# Minibinder design against Vgr related protein

The target is Vgr related protein from Sphingomonadales.

Target sequence: MAQTSPSRPLTEAERTLSASMFGKAIEYDAVKLHRKKWFPFQPVNSLMAPTGGIWFHPKGPYWHEDFGQAPLKLQALFLHEMTHVWQYQSGIFLPLRRHPFCRYHYSLKPGWPLKRYGIEQQAEIVRHIFLLRKGLPVPGAPALGSYEAILPFSSP

Starting binder: MFFRFDDKEEMREYLRKTEDYLEDLRKNGQKSPNFPYEDDLGEEFKAFLAFMKTNLRAFEDYLEDNPDDDDDDDEEFIRRIRFYLRIL

Folding the sequences together gives this model.
């Protein structure tokens, strides 16, 4: 019991889910999910993906044993955090590059690629695209067609 | 997802908790029950310190831009956290 690791690799279904969005842009074997706080006072309703893994508050509502089998809204949240995994693997040192007052809300700008948006805006765009592709409403979001050509990810 | 502060008081509270944590680590090192990292090279801890330096700088910038909100306790508090970040 005391030797049970709070950390695990991605499941097969989580890899399939993530590849449907990011394709080959992520090295999936390098990703660990931790049912553990990244620091002692991490808010209970938070997830952190600062260094290529994802850290879940153990008393929070977001841990799932297999996000590939989770409800769609939780899958979307998982893909939001996988966007930070992608950013980190792309060479962005998130602990220094993410401003603590950074914006999540975005307005789509014609011709802007994903990387031109802020760090958290990029993850929200990915999350919203996923939900819209699944036919779920995203209040305030433009229609799915407005996101055309934003994502830099190769199709699998 | 990184958390986002809603206002100065929330940021001050997190920084105060940071000070308590850094003092715990100064006293106890990796033996602290609150030290969550297992990596041999301390890369996660270095990332955490970088994260806190970013938060401290943002708080300093906020106070510089909002002098009506700056007080003496904030300046002393910032100096203490900066000291911990330098020695750890």
């Amino acid at each position: 019991m005391a030797q049970t690791s709070p950390s695990r690799p991605l499941t097969e279904a989580e890899r399939t889910l993530s590849a449907s969005m990011f394709g080959k842009a992520i090295e999936y074997d390098a990703v660990k999910l931790h049912r553990k706080k990244w620091f002692p006072f991490q808010p209970v309703n938070s997830l952190m993906a600062p260094t290529g893994g994802i850290w879940f508050h153990p008393k929070g509502p977001y841990w799932h044993e297999d996000f590939g089998q989770a409800p769609l809204k939780l899958q979307a949240l998982f893909l939001h955090e996988m966007t930070h995994v992608w950013q980190y693997q792309s060479g962005i040192f998130l602990p220094l590059r993410r401003h603590p007052f950074c914006r999540y809300h975005y307005s789509l700008k014609p011709g802007w690629p994903l990387k031109r948006y802020g760090i958290e805006q990029q993850a929200e765009i990915v999350r919203h695209i996923f939900l819209l592709r699944k036919g779920l409403p995203v209040p305030g979001a433009p229609a799915l067609g407005s996101y055309e050509a934003i994502l830099p990810f190769s199709s699998p | 997802m990184f958390f986002r502060f809603d206002d100065k008081e929330e940021m001050r509270e997190y920084l105060r908790k940071t000070e308590d944590y850094l003092e715990d680590l100064r006293k106890n090192g990796q033996k602290s029950p609150n030290f969550p990292y297992e990596d041999d090279l301390g890369e996660e801890f270095k990332a955490f310190l970088a994260f806190m330096k970013t938060n401290l700088r943002a708080f300093e910038d906020y106070l510089e831009d909002n002098p009506d909100d700056d007080d003496d306790d904030d300046e002393e508090f910032i100096r203490r956290i900066r000291f911990y970040l330098r020695i750890l």

All structures and binding effects described here are computed, not measured.

1. With Y to F at position 14 and F to M at position 51 in the binder, predicted binding is stronger than for the starting design. In helix 1, F14 stays against target F41 and trades target P43 for F39, so losing the hydroxyl may suit this aromatic patch. In helix 2, the flexible M51 keeps target W38, F39 and P95 but leaves M48. Neither swap is tested alone, and both carry forward into the parent, the best design so far.

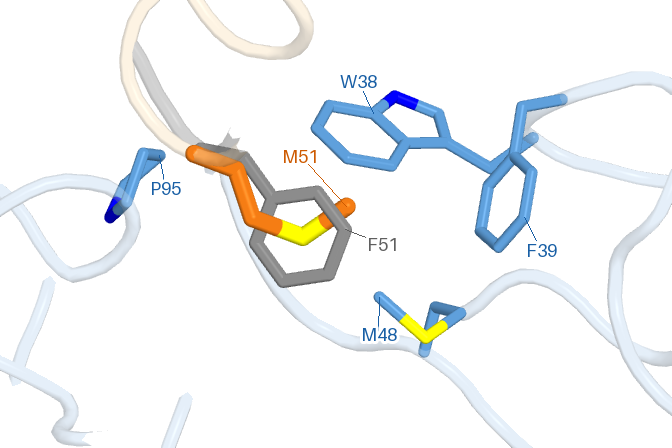
F to M at position 51 beside target W38, F39, M48 and P95, with the old side chain gray, the new one orange and the target blue. In every panel, a dashed line is a polar contact in that particular model; the discussion ignores those that don't recur across predictions.

2. Our model estimates that F to Y at position 3, D to R at 7, E to Q at 38 and E to R at 44 together diminish binding. Binder E44's hydrogen bonds to target W38 and T51 disappear, as does binder E38's salt bridge to target K36. R44 puts a positive charge near that same lysine, which probably adds repulsion. Y3 shifts from target F39 and P43 toward R98 and P100, while position 7 remains peripheral. The parent stays.

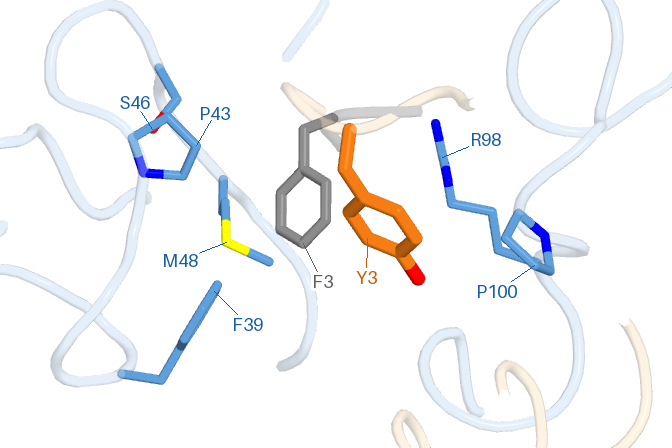
F to Y at position 3, with target F39, P43, M48, R98 and P100.

3. Swapping K to F at position 17 and A to I at 47 likely makes a looser binder than the parent. F17 touches target F41, as the lysine does. I47 adds target T51 and P95 to the alanine's W38 and F93, but nearby binder A50 loses target L96. The branched side chain may be too bulky for helix 2 to sit as before.

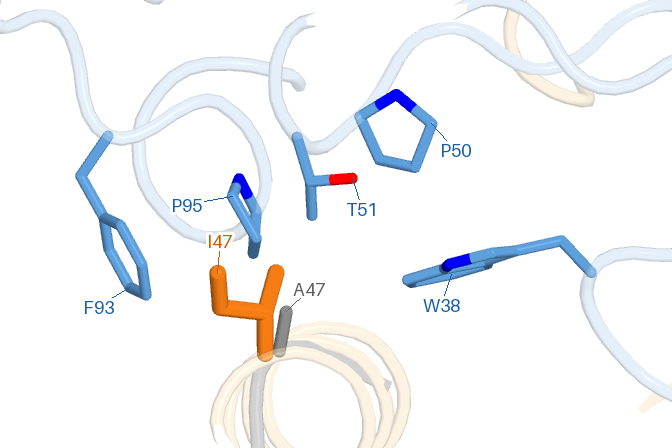
A to I at position 47, with target W38, T51, F93 and P95.

4. Once M to L at position 1 and K to Y at 17 are in the sequence, affinity is predicted to be lower. L1 keeps the backbone hydrogen bond to target E81, adds one to L47 and rests against Y104. Y17 stays on target F41. Binder P36 loses target P40, but the contacts offer no clear explanation for the drop.

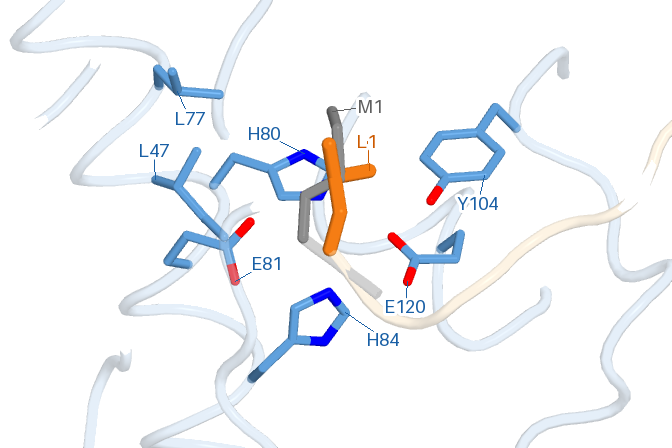
M to L at position 1, with target L47, E81 and Y104.

5. Swapping M to I at position 11 and E to L at 44 yields a mutant expected to grip the target less firmly than the parent. I11 preserves the contacts with target P100 and F101. L44 still touches target W55, but its hydrocarbon side chain cannot make the glutamate's hydrogen bonds to W38 and T51, which seems the likelier cost.

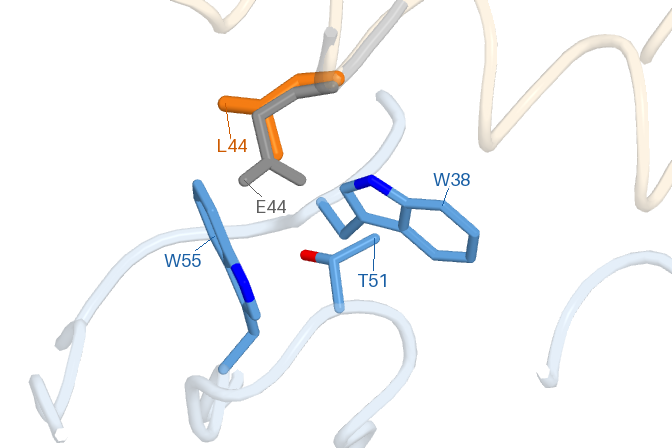
E to L at position 44, with target W38, T51 and W55.

6. With F to I at position 48 and M to Y at 51 in place, modelled binding is much weaker than for the parent. Both positions keep target W38 and both lose target F39, although Y51 reaches target M48. Binder F5 and M11 also lose part of their hold on target P100 and F101. Uncovering the hydrophobic F39 ring plausibly accounts for some of the damage.

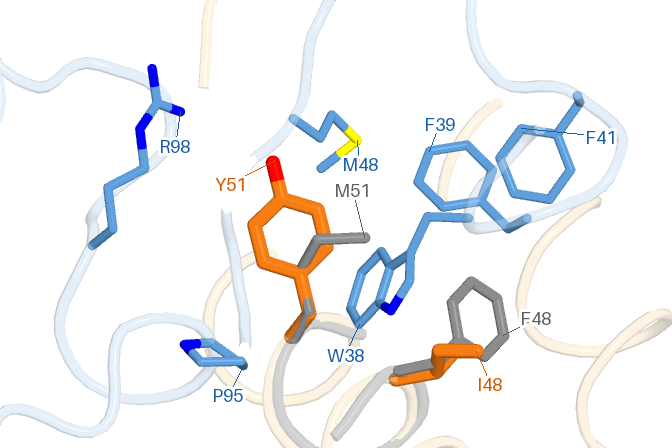
M to Y at position 51 and F to I at 48, with target W38, F39, M48 and P95.

7. Our model estimates that F to Y at position 14, K to E at 17, T to A at 18 and Y to P at 37 leave binding about the same. Y14 and E17 retain their positions' contacts, and A18 settles against target F41, which the threonine only grazes. P37 gives up the tyrosine's packing and hydrogen bond with target W38. Either those contacts are dispensable or another swap compensates. The parent is kept.

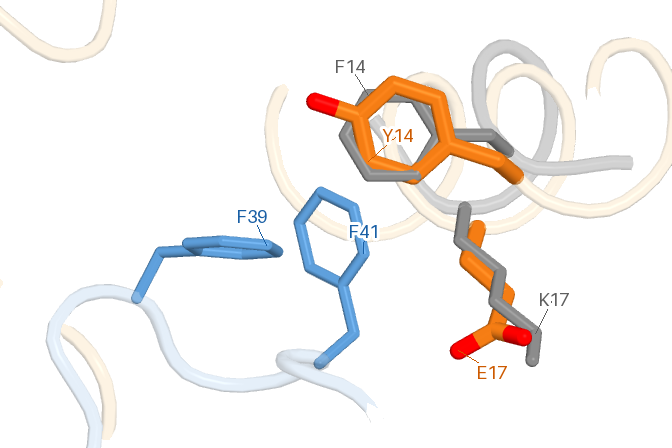
F to Y at position 14 and K to E at 17, with target F39 and F41.

8. Swapping F to L at position 5 and T to D at 54 likely makes a far looser binder. L5 still touches target P100 but loses the backbone hydrogen bond to it and the contact with F101. D54 lies against target L96 without the threonine's hydrogen bond to the target P95 backbone. A charged aspartate cannot donate that bond and probably fits this nonpolar stretch poorly.

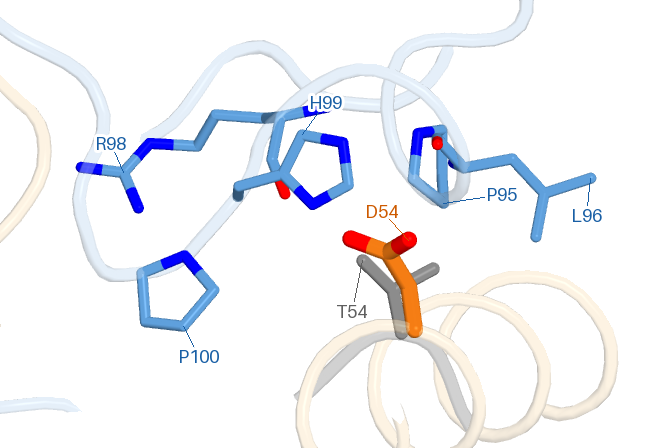
T to D at position 54, with target P95, L96 and P100.

9. Once F to M at position 2, R to K at 4, E to D at 44 and M to F at 51 are in the sequence, computed affinity is essentially unchanged. Position 2 moves from target M48 to S46, L47, Y62 and L77, K4 stays on target Y104, and F51 regains target M48. D44 keeps the hydrogen bonds to target W38 and T51, suggesting that the carboxylate matters more than side-chain length. These swaps are not carried forward.

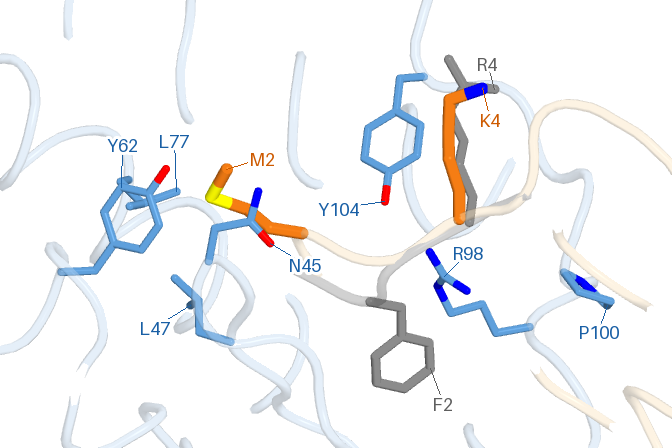
F to M at position 2 and R to K at 4 near target L47, Y62, L77 and Y104, with the old binder laid onto the new pose.

10. Swapping F to I at position 5, Y to F at 21, E to T at 44 and F to I at 48 yields a mutant predicted to grip much less firmly. I5 loses target F101, T44 has no stable partner, and I48 again leaves target F39. F21 trades target F41 for F39. Binder A50 and T54 gain contacts with target P95 and L96, apparently too little to offset these scattered losses.

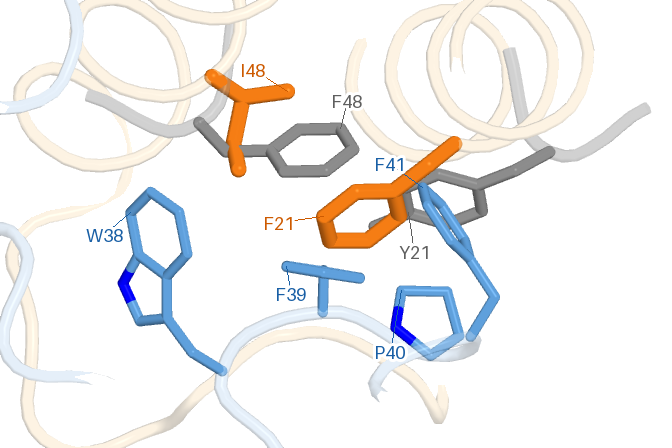
Y to F at position 21 and F to I at 48, with target W38, F39, P40 and F41.

11. With F to D at position 5 and N to L at 34 in place, predicted binding is much weaker than for the parent. The binder docks differently: D5 makes no lasting contact, and position 34 moves from target P40 to S90 and K115. Replacing the ring that covers target P100 and F101 with a charge may remove an anchor, though either swap could drive the shift.

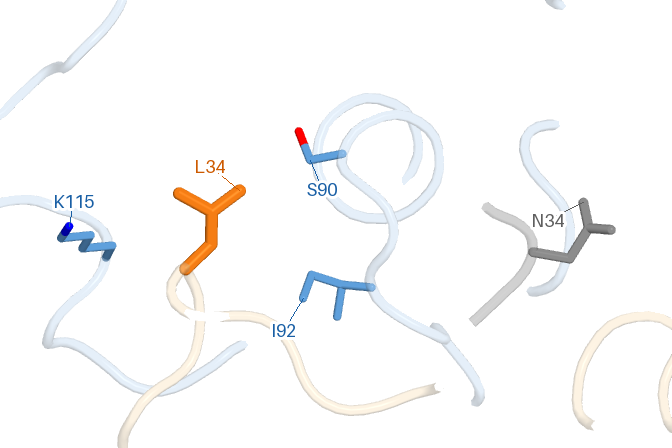
N to L at position 34 near target S90, I92 and K115, with the old binder laid onto the new pose.

12. Our model estimates that M to W at position 1 and Y to I at 21 diminish binding. The large W1 ring gains contacts with target M48, P50, H84, L94 and R98, and I21 keeps target P40 and F41. Meanwhile binder N34 loses target P40, and binder P36 loses its hydrogen bond to target K36. That loop's losses may outweigh the richer packing at the N-terminus.

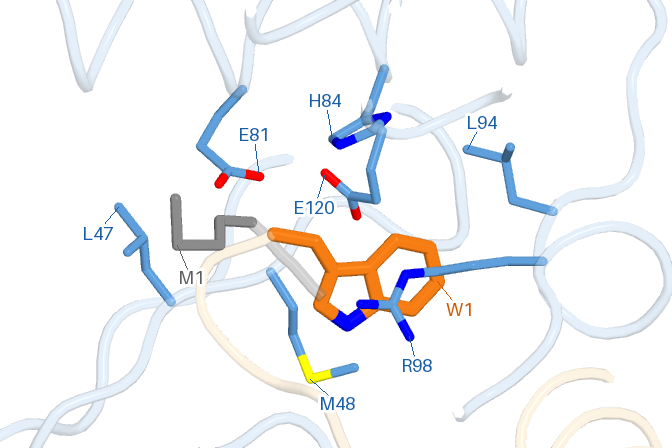
M to W at position 1, with target M48, E81, H84, L94 and R98.

13. Swapping F to V at position 3, M to F at 11, M to F at 51 and A to K at 58 likely makes a far looser binder. The mutant cannot be placed reliably, so its contacts are unknown. In the parent, F3 covers target F39, P43 and M48, while M11 and A58 meet target P100 and F101. Valine may underfill the first site, and larger residues may crowd the second.

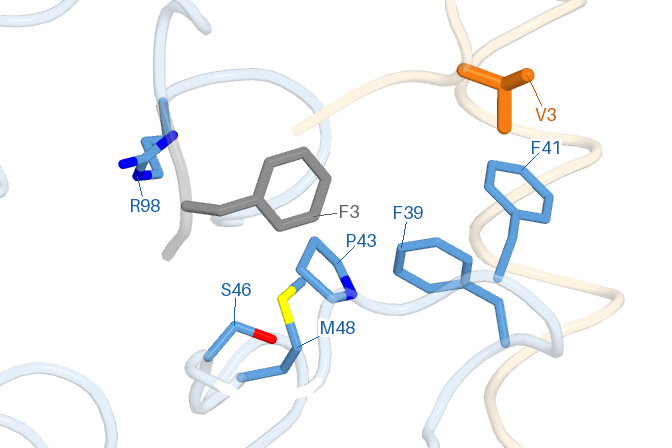
F to V at position 3 near target F39, P43 and M48, with the mutant laid onto the parent's pose.

14. Once F to R at position 14, E to K at 44, A to D at 50 and N to A at 55 are in the sequence, affinity is expected to be much lower. No trustworthy bound structure emerges. Judging from the parent, R14 and D50 would bring charges to hydrophobic patches, target F39 and F41 for the former and F93 and L96 for the latter. K44 removes the hydrogen-bonding carboxylate, and A55 offers less surface to target P100.

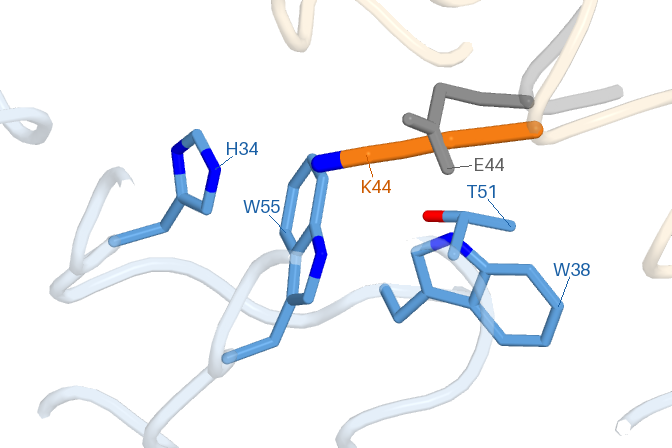
E to K at position 44 near target W38, T51 and W55, with the mutant laid onto the parent's pose.

15. Swapping F to L at position 3, T to A at 18, Y to P at 37 and N to H at 55 yields a mutant modelled to grip about as firmly as the parent. L3 reproduces the phenylalanine's contacts with target F39, P43 and M48, so a ring seems unnecessary there. H55 stays on target P100. As in mutant 7, A18 gains target F41 while P37 loses target W38. The parent stays.

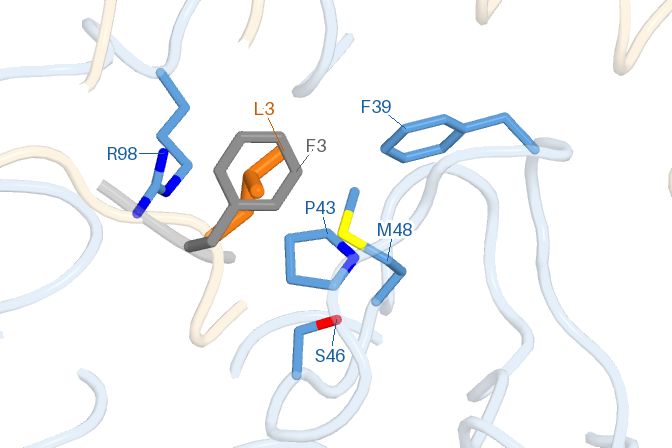
F to L at position 3, with target F39, P43, M48 and R98.

16. With T to A at position 18, D to M at 40, E to S at 43 and N to H at 55 in place, predicted binding is stronger than for the parent. A18 again meets target F41 and H55 sits on target P100, this time with binder Y37 retained. Positions 40 and 43 make no stable contact before or after, so any effect of removing their charges is probably indirect. Closer packing at 18 may help, but no swap is isolated. This mutant becomes the parent.

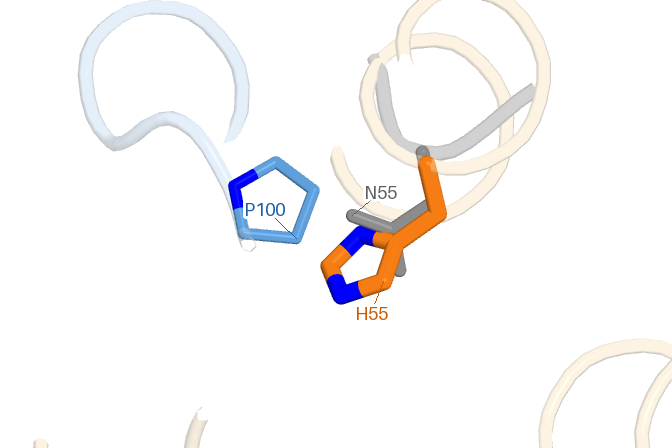
N to H at position 55, with target P100.

17. Our model estimates that M to S at position 1, F to I at 5, Y to F at 21 and P to S at 36 diminish binding relative to the new parent. S1 lacks the methionine's packing against target P50 and R98, and I5 loses target P100, while F21 keeps its partners. Binder N34 and S36 come away from target P40, and binder Y37 from target W38. Reduced nonpolar contact is a plausible cause.

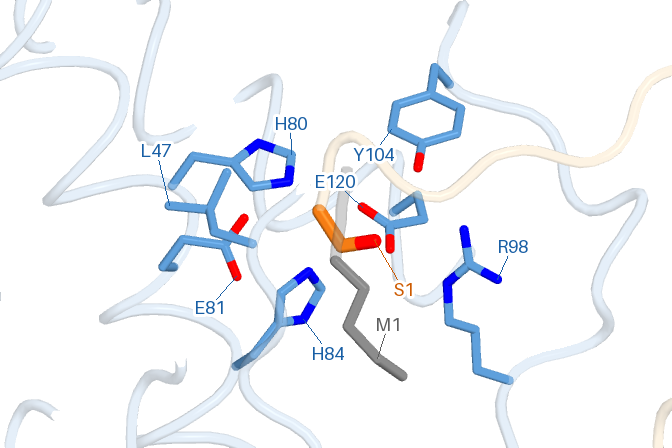
M to S at position 1, with target E81, H84, R98 and Y104.

The best design overall is mutant 16, which combines its four swaps with the two from mutant 1.

Final binder: MFFRFDDKEEMREFLRKAEDYLEDLRKNGQKSPNFPYEDMLGSEFKAFLAMMKTHLRAFEDYLEDNPDDDDDDDEEFIRRIRFYLRIL

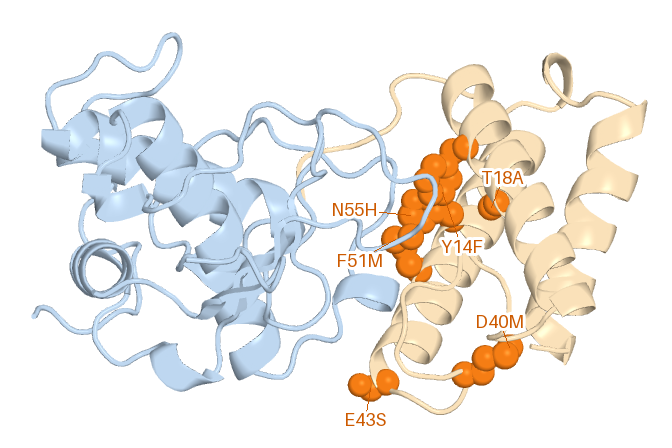
The final complex, with the target pale blue, the binder pale orange and side chains that differ from the start as orange spheres.

The predictions favor a binder that covers two largely hydrophobic target stretches, W38 to P43 and F93 to F101. Because every mutant combines swaps, preferences at single positions are inferences. Against the first stretch, the favored binder residues are F or L at 3, an aromatic at 14, A at 18, Y at 21, F at 48 and M or F at 51. Against the second, they are F at 5, M at 11, small residues at 47, 50 and 58, and T at 54 to hydrogen-bond with the target backbone. Position 44 does best with E or D, which bonds to target W38 and T51.

The predictions disfavor a positive charge at binder position 44, new charges at 5, 14, 50, 54 or 58, and loss of the ring at 5 or 48. Extra contacts alone are a poor guide: mutants that add them at position 1 or 47 are still predicted to bind more weakly.